# Substitutions in a nanobody directed at a Streptomyces acyl carrier protein

The site on this Streptomyces acyl carrier protein posed a problem of mixed chemistry. Exposed leucines lay among charged and polar side chains on a largely helical surface, so a binder had to cover nonpolar groups without leaving buried charges unpaired.

Target sequence: MSEHSESYDTVVSVLVGKFQFVRDDLSPEVTVEEVGLDSLGRAEFALCLRQETGVAQDEDGLTGESTLADVARALAS

Starting nanobody (VHH) sequence: QVQLQESGGGLVEAGGSLRLSCLGSGLISSLRIVGWFRQAPGKEREFVASIMTSDGSTNYADSVKGRFTISRDNAKNTVYLQMSSLKPEDTAVYYCAGRQPGEPSVWGQGTQVTVSS

This is the structural model for those sequences.
């Protein structure tokens, strides 16, 4: 399996499991803002991802323009 | 549902310290995350610090790491932002915000912090 595929599955798992988003509404090209995360929601998401993976996110957290694919790529690096 | 009110802002000299408080009208522990944001004149609101209420995990903007500490006191239903080594660029209105799963964030009305040289 590619690292991107596993990382993306983790991103989706956190959004569905921790944030109660609907899996069918999520795709690699949607942005975190389009999903419905405001600036505090993005900070929460970054912490949840760190707790789940051990990979720290950027200081500003995710931007609203980050796609879910962008987030997954950052986790794989 | 939970309403947040900031306090503790004011005028302080550069290098000084200030502690902000964020008091909830309902239990702050019902919010999964509480955070501090700030907005300087003519700039967009920016993230400062956050704390997860379940386990106390924290996150900080790089511009404040080592100088600011977020903490909470459940007995007082309050989240704090301890600010030290303050700089004129820390001048802003500081907002407390909280969020629970499936709900929009709630925001306080803000408290002004002014750091003079």
């Amino acid at each position: 399996m590619s690292e991107h595929s596993e990382s993306y599955d983790t991103v989706v798992s956190v959004l569905v499991g921790k944030f109660q988003f609907v899996r069918d509404d999520l795709s690699p090209e949607v942005t975190v803002e389009e999903v419905g995360l405001d600036s505090l929601g993005r900070a929460e998401f970054a912490l949840c991802l760190r707790q789940e993976t051990g990979v720290a996110q950027d200081e500003d957290g995710l931007t609203g323009e980050s796609t879910l694919a962008d987030v997954a790529r950052a986790l794989a690096s | 549902q939970v309403q947040l009110q900031e306090s503790g802002g004011g005028l302080v000299e550069a290098g000084g310290s200030l502690r902000l408080s964020c008091l909830g009208s309902g239990l702050i522990s019902s919010l999964r995350i509480v955070g501090w944001f700030r907005q300087a004149p003519g700039k967009e609101r920016e993230f400062v610090a956050s704390i997860m209420t379940s386990d106390g995990s924290t996150n900080y903007a790089d511009s404040v790491k080592g100088r600011f500490t977020i903490s909470r006191d459940n007995a007082k239903n309050t989240v704090y932002l301890q600010m030290s080594s303050l700089k004129p660029e820390d001048t802003a209105v500081y907002y407390c915000a909280g969020r629970q799963p499936g709900e929009p964030s709630v925001w306080g009305q803000g408290t002004q912090v002014t750091v003079s040289s």

All structures and effects on binding were computed, and represent plausible estimates rather than measurements. Residues are numbered sequentially along each chain, not by an antibody scheme, and belong to the binder unless assigned to the target.

## Round 1: p.Arg32Lys, p.Arg99Leu, p.Gly102Val and p.Ser105Gly

Arg32 (CDR1) and Arg99 (CDR3) both formed salt bridges with target Glu44. In CDR3, Gly102 grazed target Phe19 and Gln20, and Ser105 hydrogen-bonded to target Asp38. Relative to the starting design, the four substitutions were predicted to be detrimental to binding. No reliable pose emerged, though weakened charge pairing was a possible cause.

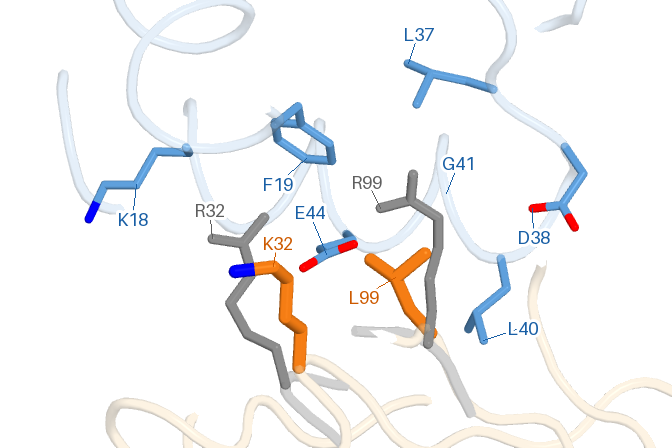
Substitutions p.Arg99Leu and p.Arg32Lys are overlaid on the earlier pose near target Lys18, Phe19 and Glu44, with old side chains gray, new ones orange and target residues blue. The close-ups each come from a single predicted structure, whose polar contacts are dashed; some don't hold up in repeat predictions, and the text doesn't count them.

## Round 2: p.Ser105Lys

Besides bonding to target Asp38, Ser105 rested against target Leu40. For the lysine variant, the computed result was a large loss relative to the running best. Its pose was uncertain, but lysine may have been too long for this position despite the nearby negative charge.

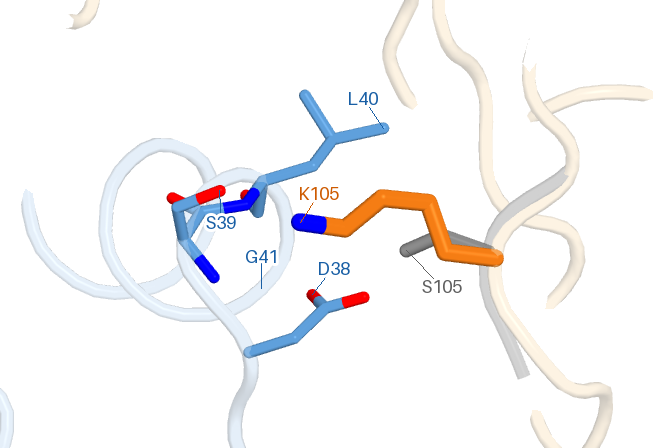
Substitution p.Ser105Lys is overlaid on the earlier pose near target Asp38 and Leu40.

## Round 3: p.Arg99Tyr

Arg99 lay against target Phe19 and Leu40 while pairing with target Glu44. The binder with tyrosine here was predicted to underperform the running best. It could not be placed reliably; an aromatic ring could offer packing but presumably could not replace the salt bridge.

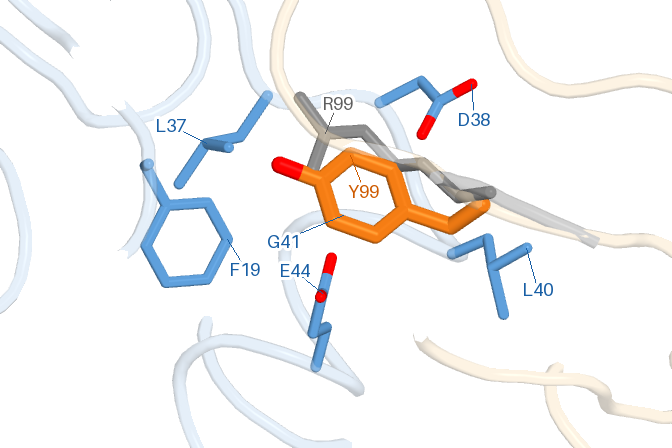
Substitution p.Arg99Tyr is overlaid on the earlier pose near target Phe19, Leu40 and Glu44.

## Round 4: p.Arg32Tyr

Arg32 leaned on target Lys18, hydrogen-bonded to its backbone and paired with target Glu44. Compared with the running best, tyrosine produced looser predicted binding. Its contacts were unresolved, but a rigid ring may have been ill suited to reaching these polar partners.

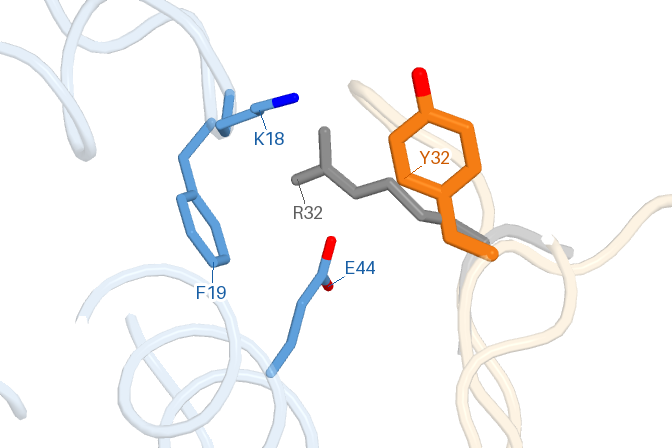
Substitution p.Arg32Tyr is shown with target Lys18, Phe19 and Glu44.

## Round 5: p.Met52Ile, p.Arg99Lys, p.Pro101Ile and p.Gly102Asn

Met52 (CDR2) covered target Leu47, Arg99 paired with target Glu44, and Pro101 and Gly102 skimmed the target's Lys18 to Gln20 stretch. With all four replaced, the binder ranked below the running best in predicted binding. Without a dependable pose, the cause could not be assigned to any one substitution.

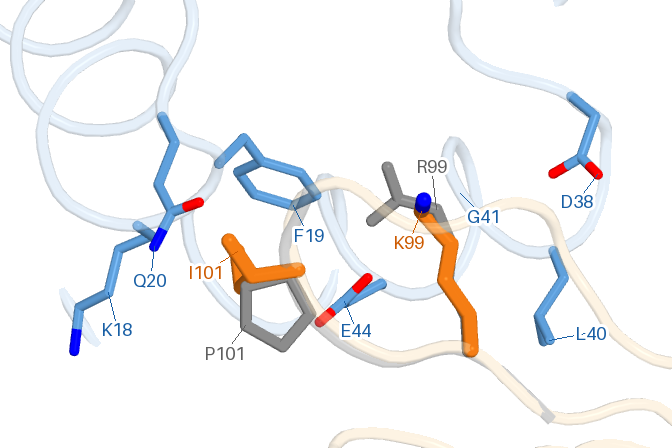
Substitutions p.Arg99Lys and p.Pro101Ile are overlaid on the earlier pose near target Lys18, Phe19 and Glu44.

## Round 6: p.Asn59Ala

Asn59 (CDR2) sat against target Leu47. With alanine here, the binder was expected to bind more strongly, and it became the running best. Ala59 kept that contact, although Ser105 lost its packing against target Leu40. A methyl group probably suited the leucine surface better than an amide, which is costly to remove from water.

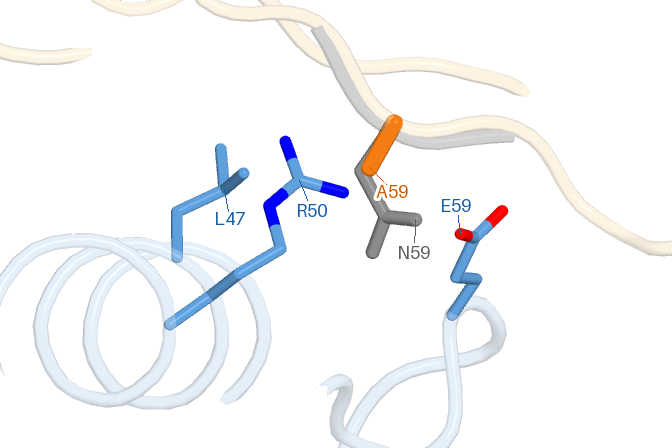
Substitution p.Asn59Ala is shown with target Leu47, Arg50 and Glu59.

## Round 7: p.Ile33Val

Ile33 (CDR1) contacted target Leu40 and Glu44. Relative to the running best, valine was predicted to be neutral for binding and was not retained. Val33 made the same contacts, suggesting that isoleucine's extra carbon contributed little.

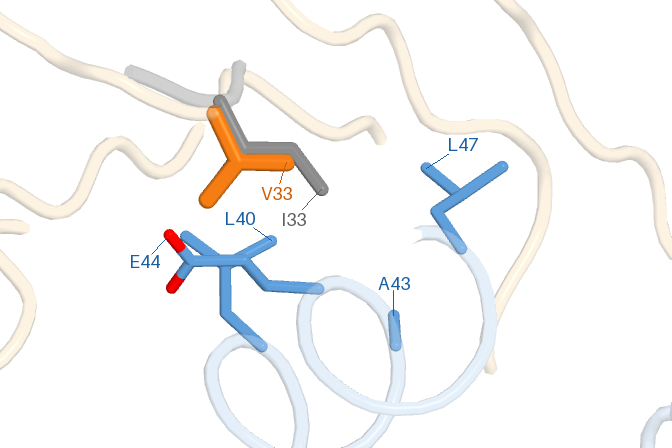
Substitution p.Ile33Val is shown with target Leu40 and Glu44.

## Round 8: p.Ile51Thr

Ile51 (CDR2) had no persistent contact with the target. For the threonine variant, the computed result was approximate parity with the running best, which stayed unchanged. Thr51 likewise lacked a steady partner, and the loss of a hydrogen bond between Ser57 and target Gln51 carried no evident cost.

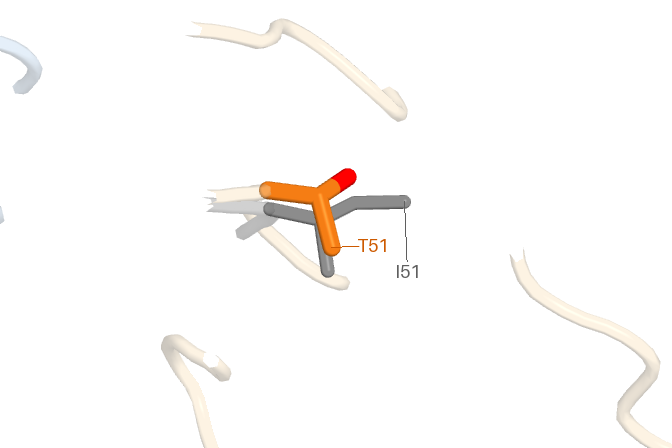
Substitution p.Ile51Thr is shown with no target residue near enough to draw.

## Round 9: p.Gly35Phe, p.Gly102Glu and p.Ser105Gly

Gly35 (CDR1) brushed target Leu40, Gly102 grazed target Phe19 and Gln20, and Ser105 bonded to target Asp38. The binder with these substitutions was predicted to underperform the running best.

Phe35 met target Leu40, Ala43 and Glu44, Glu102 met target Gln20, and the Gly105 backbone bonded to target Asp38. Ala97 and Trp107 also gained contact with target Leu40. However, Ile33, Phe37 and Phe47 lost contact with target Leu40, Ser39 and Ala43, respectively, so the new ring may have displaced existing packing.

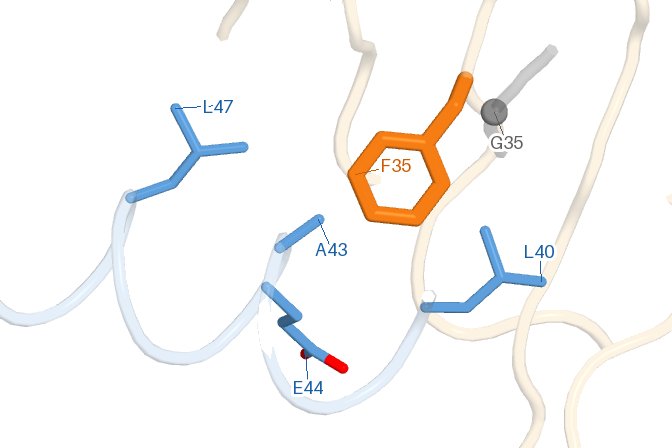
Substitution p.Gly35Phe is shown with target Leu40, Ala43 and Glu44.

## Round 10: p.Arg32Gln, p.Ser57Asn and p.Arg99Tyr

Both arginines paired with target Glu44, while Ser57 (CDR2) bonded to target Gln51. Compared with the running best, the substitutions produced far looser predicted binding. The pose was unreliable, but removing both positive partners of the glutamate was a plausible cause.

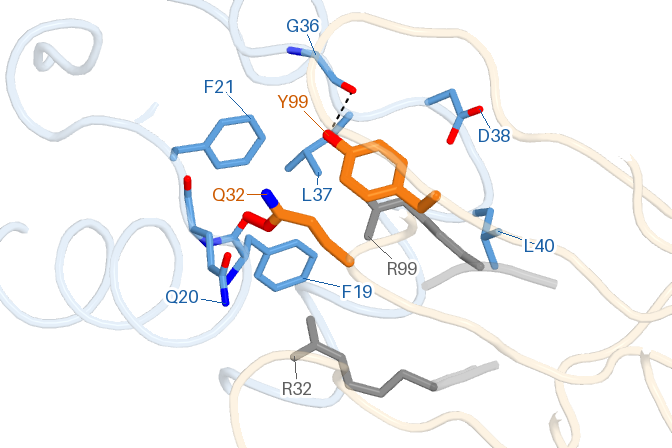
Substitutions p.Arg99Tyr and p.Arg32Gln are shown with target Phe19, Asp38 and Leu40.

## Round 11: p.Arg32Leu, p.Ser57Arg and p.Arg99Val

The same partners of target Glu44 and Gln51 were replaced, now with two aliphatic residues and an arginine. This binder ranked far below the running best in predicted binding. No trustworthy pose resulted; a positive charge in CDR2 apparently could not compensate for the polar contacts removed.

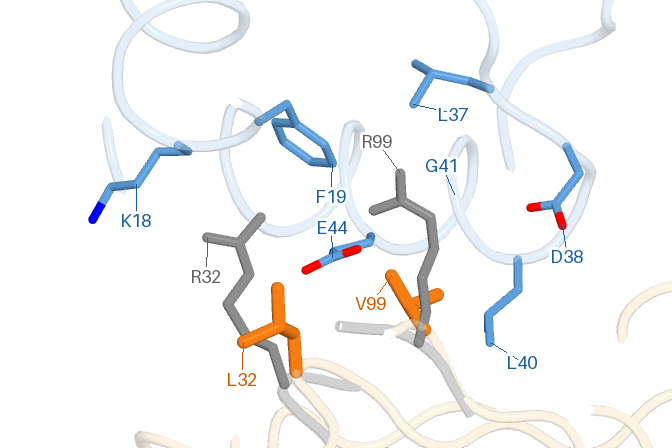
Substitutions p.Arg99Val and p.Arg32Leu are overlaid on the earlier pose near target Lys18, Phe19 and Glu44.

## Round 12: p.Arg32Asn, p.Ile33Val and p.Met52Leu

Arg32 engaged target Lys18 and Glu44, Ile33 touched target Leu40 and Glu44, and Met52 lay against target Glu44 and Leu47. So edited, the binder was expected to bind more strongly, and all three substitutions were carried forward.

Asn32 hydrogen-bonded to target Glu44, Val33 preserved its predecessor's contacts, and Leu52 covered target Leu47. Ser54 replaced Ser57 as a partner of target Gln51, Ser105 regained target Leu40, and Arg99 lost contact with target Leu40 and Gly41. No single substitution could be credited, but the salt bridge at position 32 appeared dispensable when a compact hydrogen-bond donor replaced it and Arg99 remained.

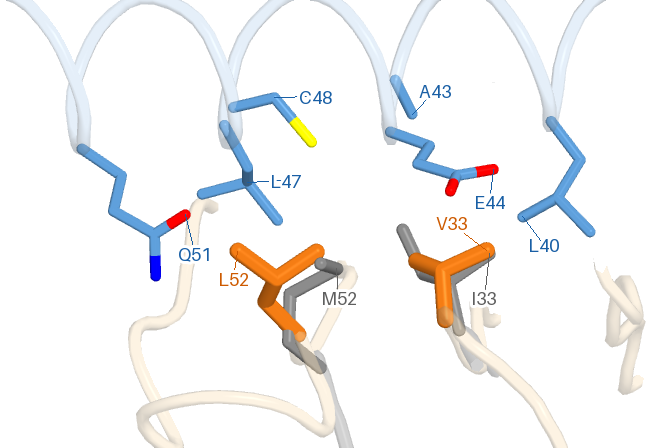
Substitutions p.Met52Leu and p.Ile33Val are shown with target Leu40, Glu44 and Leu47.

## Round 13: p.Ile51Thr, p.Gly98Ala, p.Pro101Ile and p.Ser105Gly

Ile51 had only marginal contact with target Leu47, as did Gly98 (CDR3) with target Leu40 and Pro101 with target Lys18 and Gln20. Ser105 engaged target Asp38 and Leu40. The set was predicted to be beneficial for binding, and this variant became the running best.

Ile101 now rested against target Lys18, whereas Thr51, Ala98 and Gly105 scarcely reached the target. Leu52 gained target Gln51, and Ala59 lost target Leu47. Added packing or an altered CDR3 shape may have helped, but their contributions were not separated.

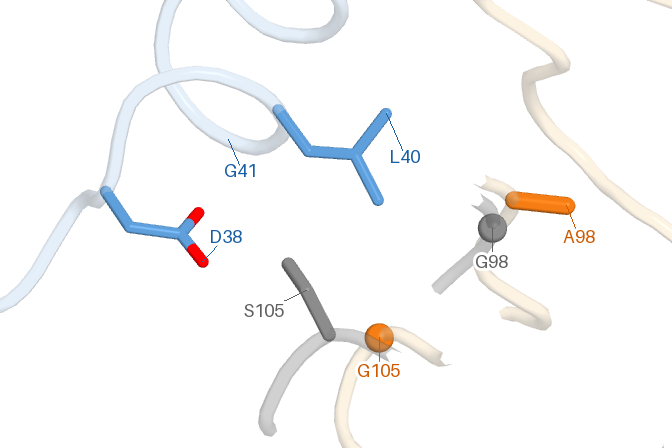
Substitutions p.Ser105Gly and p.Gly98Ala are shown with target Asp38, Leu40 and Gly41.

## Round 14: p.Ser50Arg

Ser50 (CDR2) lightly touched target Ala43 and Leu47. For the arginine variant, the computed result was a large loss relative to the running best. Its placement was uncertain, but a long, charged side chain probably fitted poorly against this nonpolar patch.

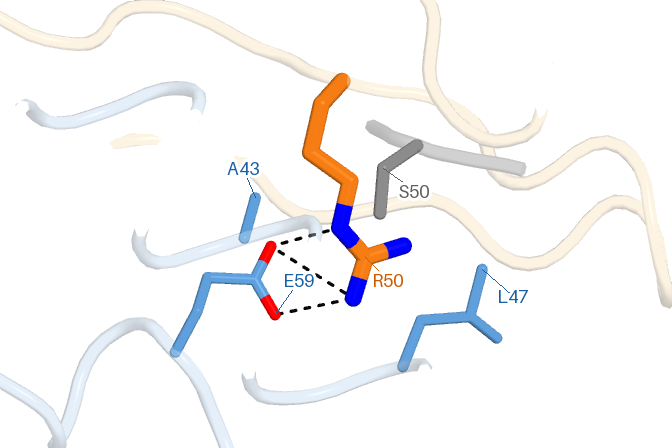
Substitution p.Ser50Arg is shown with target Ala43, Leu47 and Glu59.

## Round 15: p.Gly35Thr

Gly35 lay just within reach of target Leu40. The binder with threonine was predicted to underperform the running best by a wide margin. No dependable pose remained. Together with round 9, this suggested that glycine left room needed by the target helix.

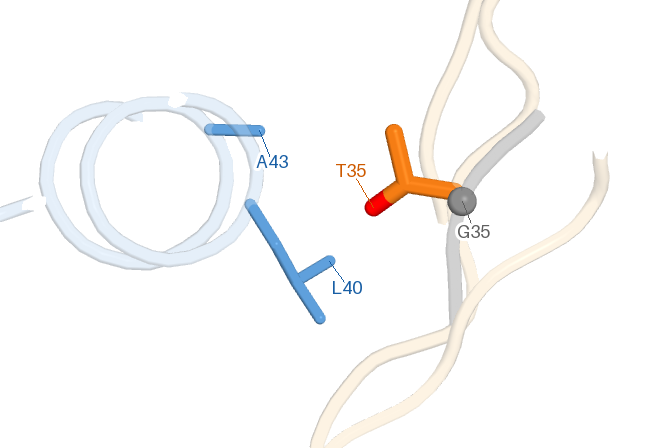
Substitution p.Gly35Thr is shown with target Leu40 and Ala43.

## Round 16: p.Leu52Glu, p.Ser54Gly and p.Thr58Val

In CDR2, Leu52 covered target Leu47, Cys48 and Gln51, Ser54 bonded to target Gln51, and the Thr58 backbone bonded to target Arg50. The substitutions produced far looser predicted binding than the running best. New contacts were unresolved; burying a carboxylate and removing a hydroxyl could both have contributed.

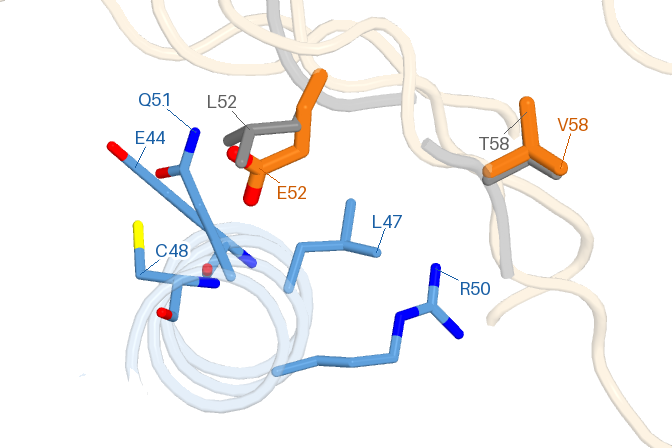
Substitutions p.Leu52Glu and p.Thr58Val are overlaid on the earlier pose near target Leu47, Arg50 and Gln51.

## Round 17: p.Arg99Leu

Arg99 now bonded to the backbone of target Lys18 while contacting target Phe19 and Glu44. With leucine, the binder ranked far below the running best in predicted binding. Although the pose was uncertain, the result suggested that nonpolar bulk could not replace arginine's charge and hydrogen bonding.

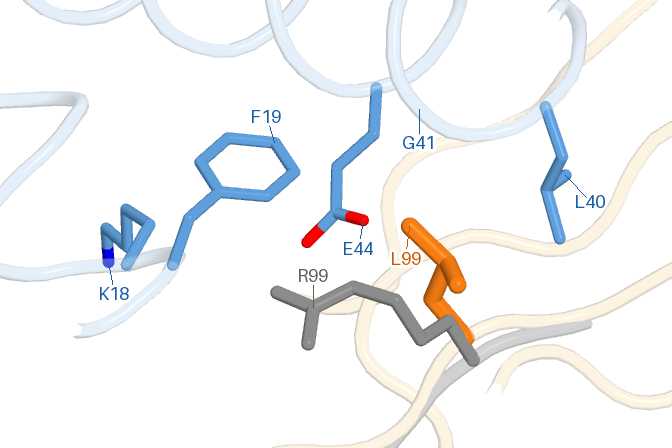
Substitution p.Arg99Leu is overlaid on the earlier pose near target Lys18, Phe19 and Glu44.

## Round 18: p.Ser50Arg, p.Ser54Gly and p.Arg99Lys

Ser50 bordered target Ala43 and Leu47, Ser54 bonded to target Gln51, and Arg99 engaged target Lys18, Phe19 and Glu44. So edited, the binder was expected to bind much less strongly than the running best. It had no reliable pose. Because p.Ser50Arg alone had caused a large predicted loss, the adequacy of lysine at position 99 remained open.

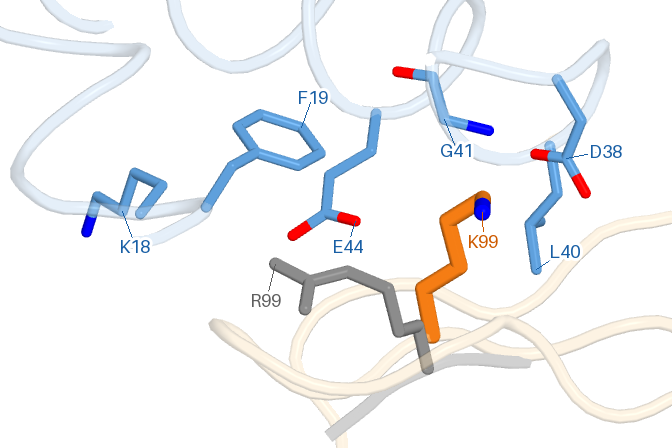
Substitution p.Arg99Lys is overlaid on the earlier pose near target Lys18, Phe19 and Glu44.

## Round 19: p.Ala97Met

Ala97 (CDR3) sat against target Leu40. Relative to the running best, methionine was predicted to be strongly detrimental to binding. Its contacts could not be established, but alanine may already have filled the available space.

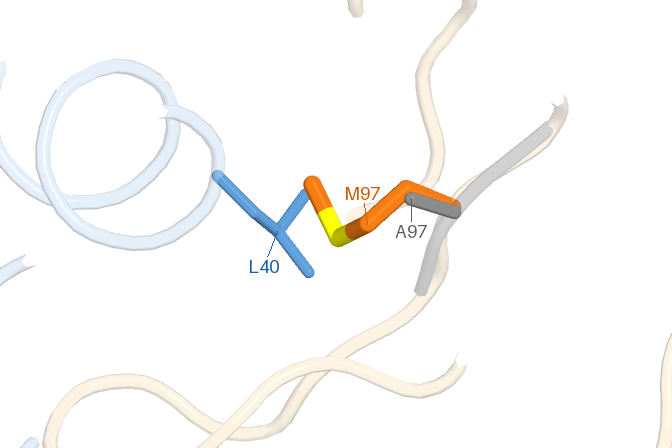
Substitution p.Ala97Met is overlaid on the earlier pose beside target Leu40.

## Final design

The best design overall arose in round 13 and ranked far above the start in predicted binding. It carried p.Arg32Asn, p.Ile33Val, p.Ile51Thr, p.Met52Leu, p.Asn59Ala, p.Gly98Ala, p.Pro101Ile and p.Ser105Gly, and its interface was modelled with confidence.

Final sequence: QVQLQESGGGLVEAGGSLRLSCLGSGLISSLNVVGWFRQAPGKEREFVASTLTSDGSTAYADSVKGRFTISRDNAKNTVYLQMSSLKPEDTAVYYCAARQIGEPGVWGQGTQVTVSS

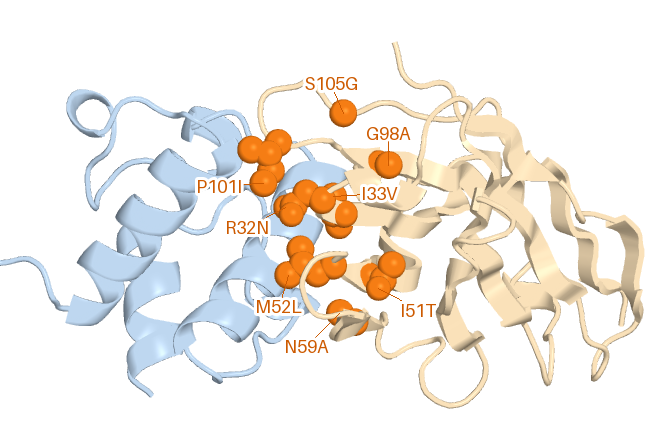
The whole final complex is shown with the target pale blue, the binder pale orange and side chains differing from the start as orange spheres.

## What the target favored in a binder

The predictions favored arginine at position 99, spanning target Lys18, Phe19 and Glu44; every variant replacing it fared worse. Position 32 accommodated arginine or, alongside other substitutions, asparagine as a second partner for that glutamate.

Nonpolar contact came from Val33, Ala97 and framework Phe37 around target Leu40, framework Phe47 at target Ala43, Leu52 at target Leu47, and Ile101 at target Lys18. Alanine was preferred to asparagine at position 59. Small polar Ser54 and Asp55 bonded to target Gln51, while the backbones of Thr58 and Gly102 bonded to target Arg50 and Gln20, respectively. Asp62 lay near target Asp60, an untested possible repulsion.

The predictions disfavored tyrosine at position 32 and, less certainly, an acid at position 52. They also argued against added bulk or charge facing the target's Leu40 to Leu47 helix, favoring glycine at binder position 35, serine at 50, alanine at 97, and serine or glycine at 105.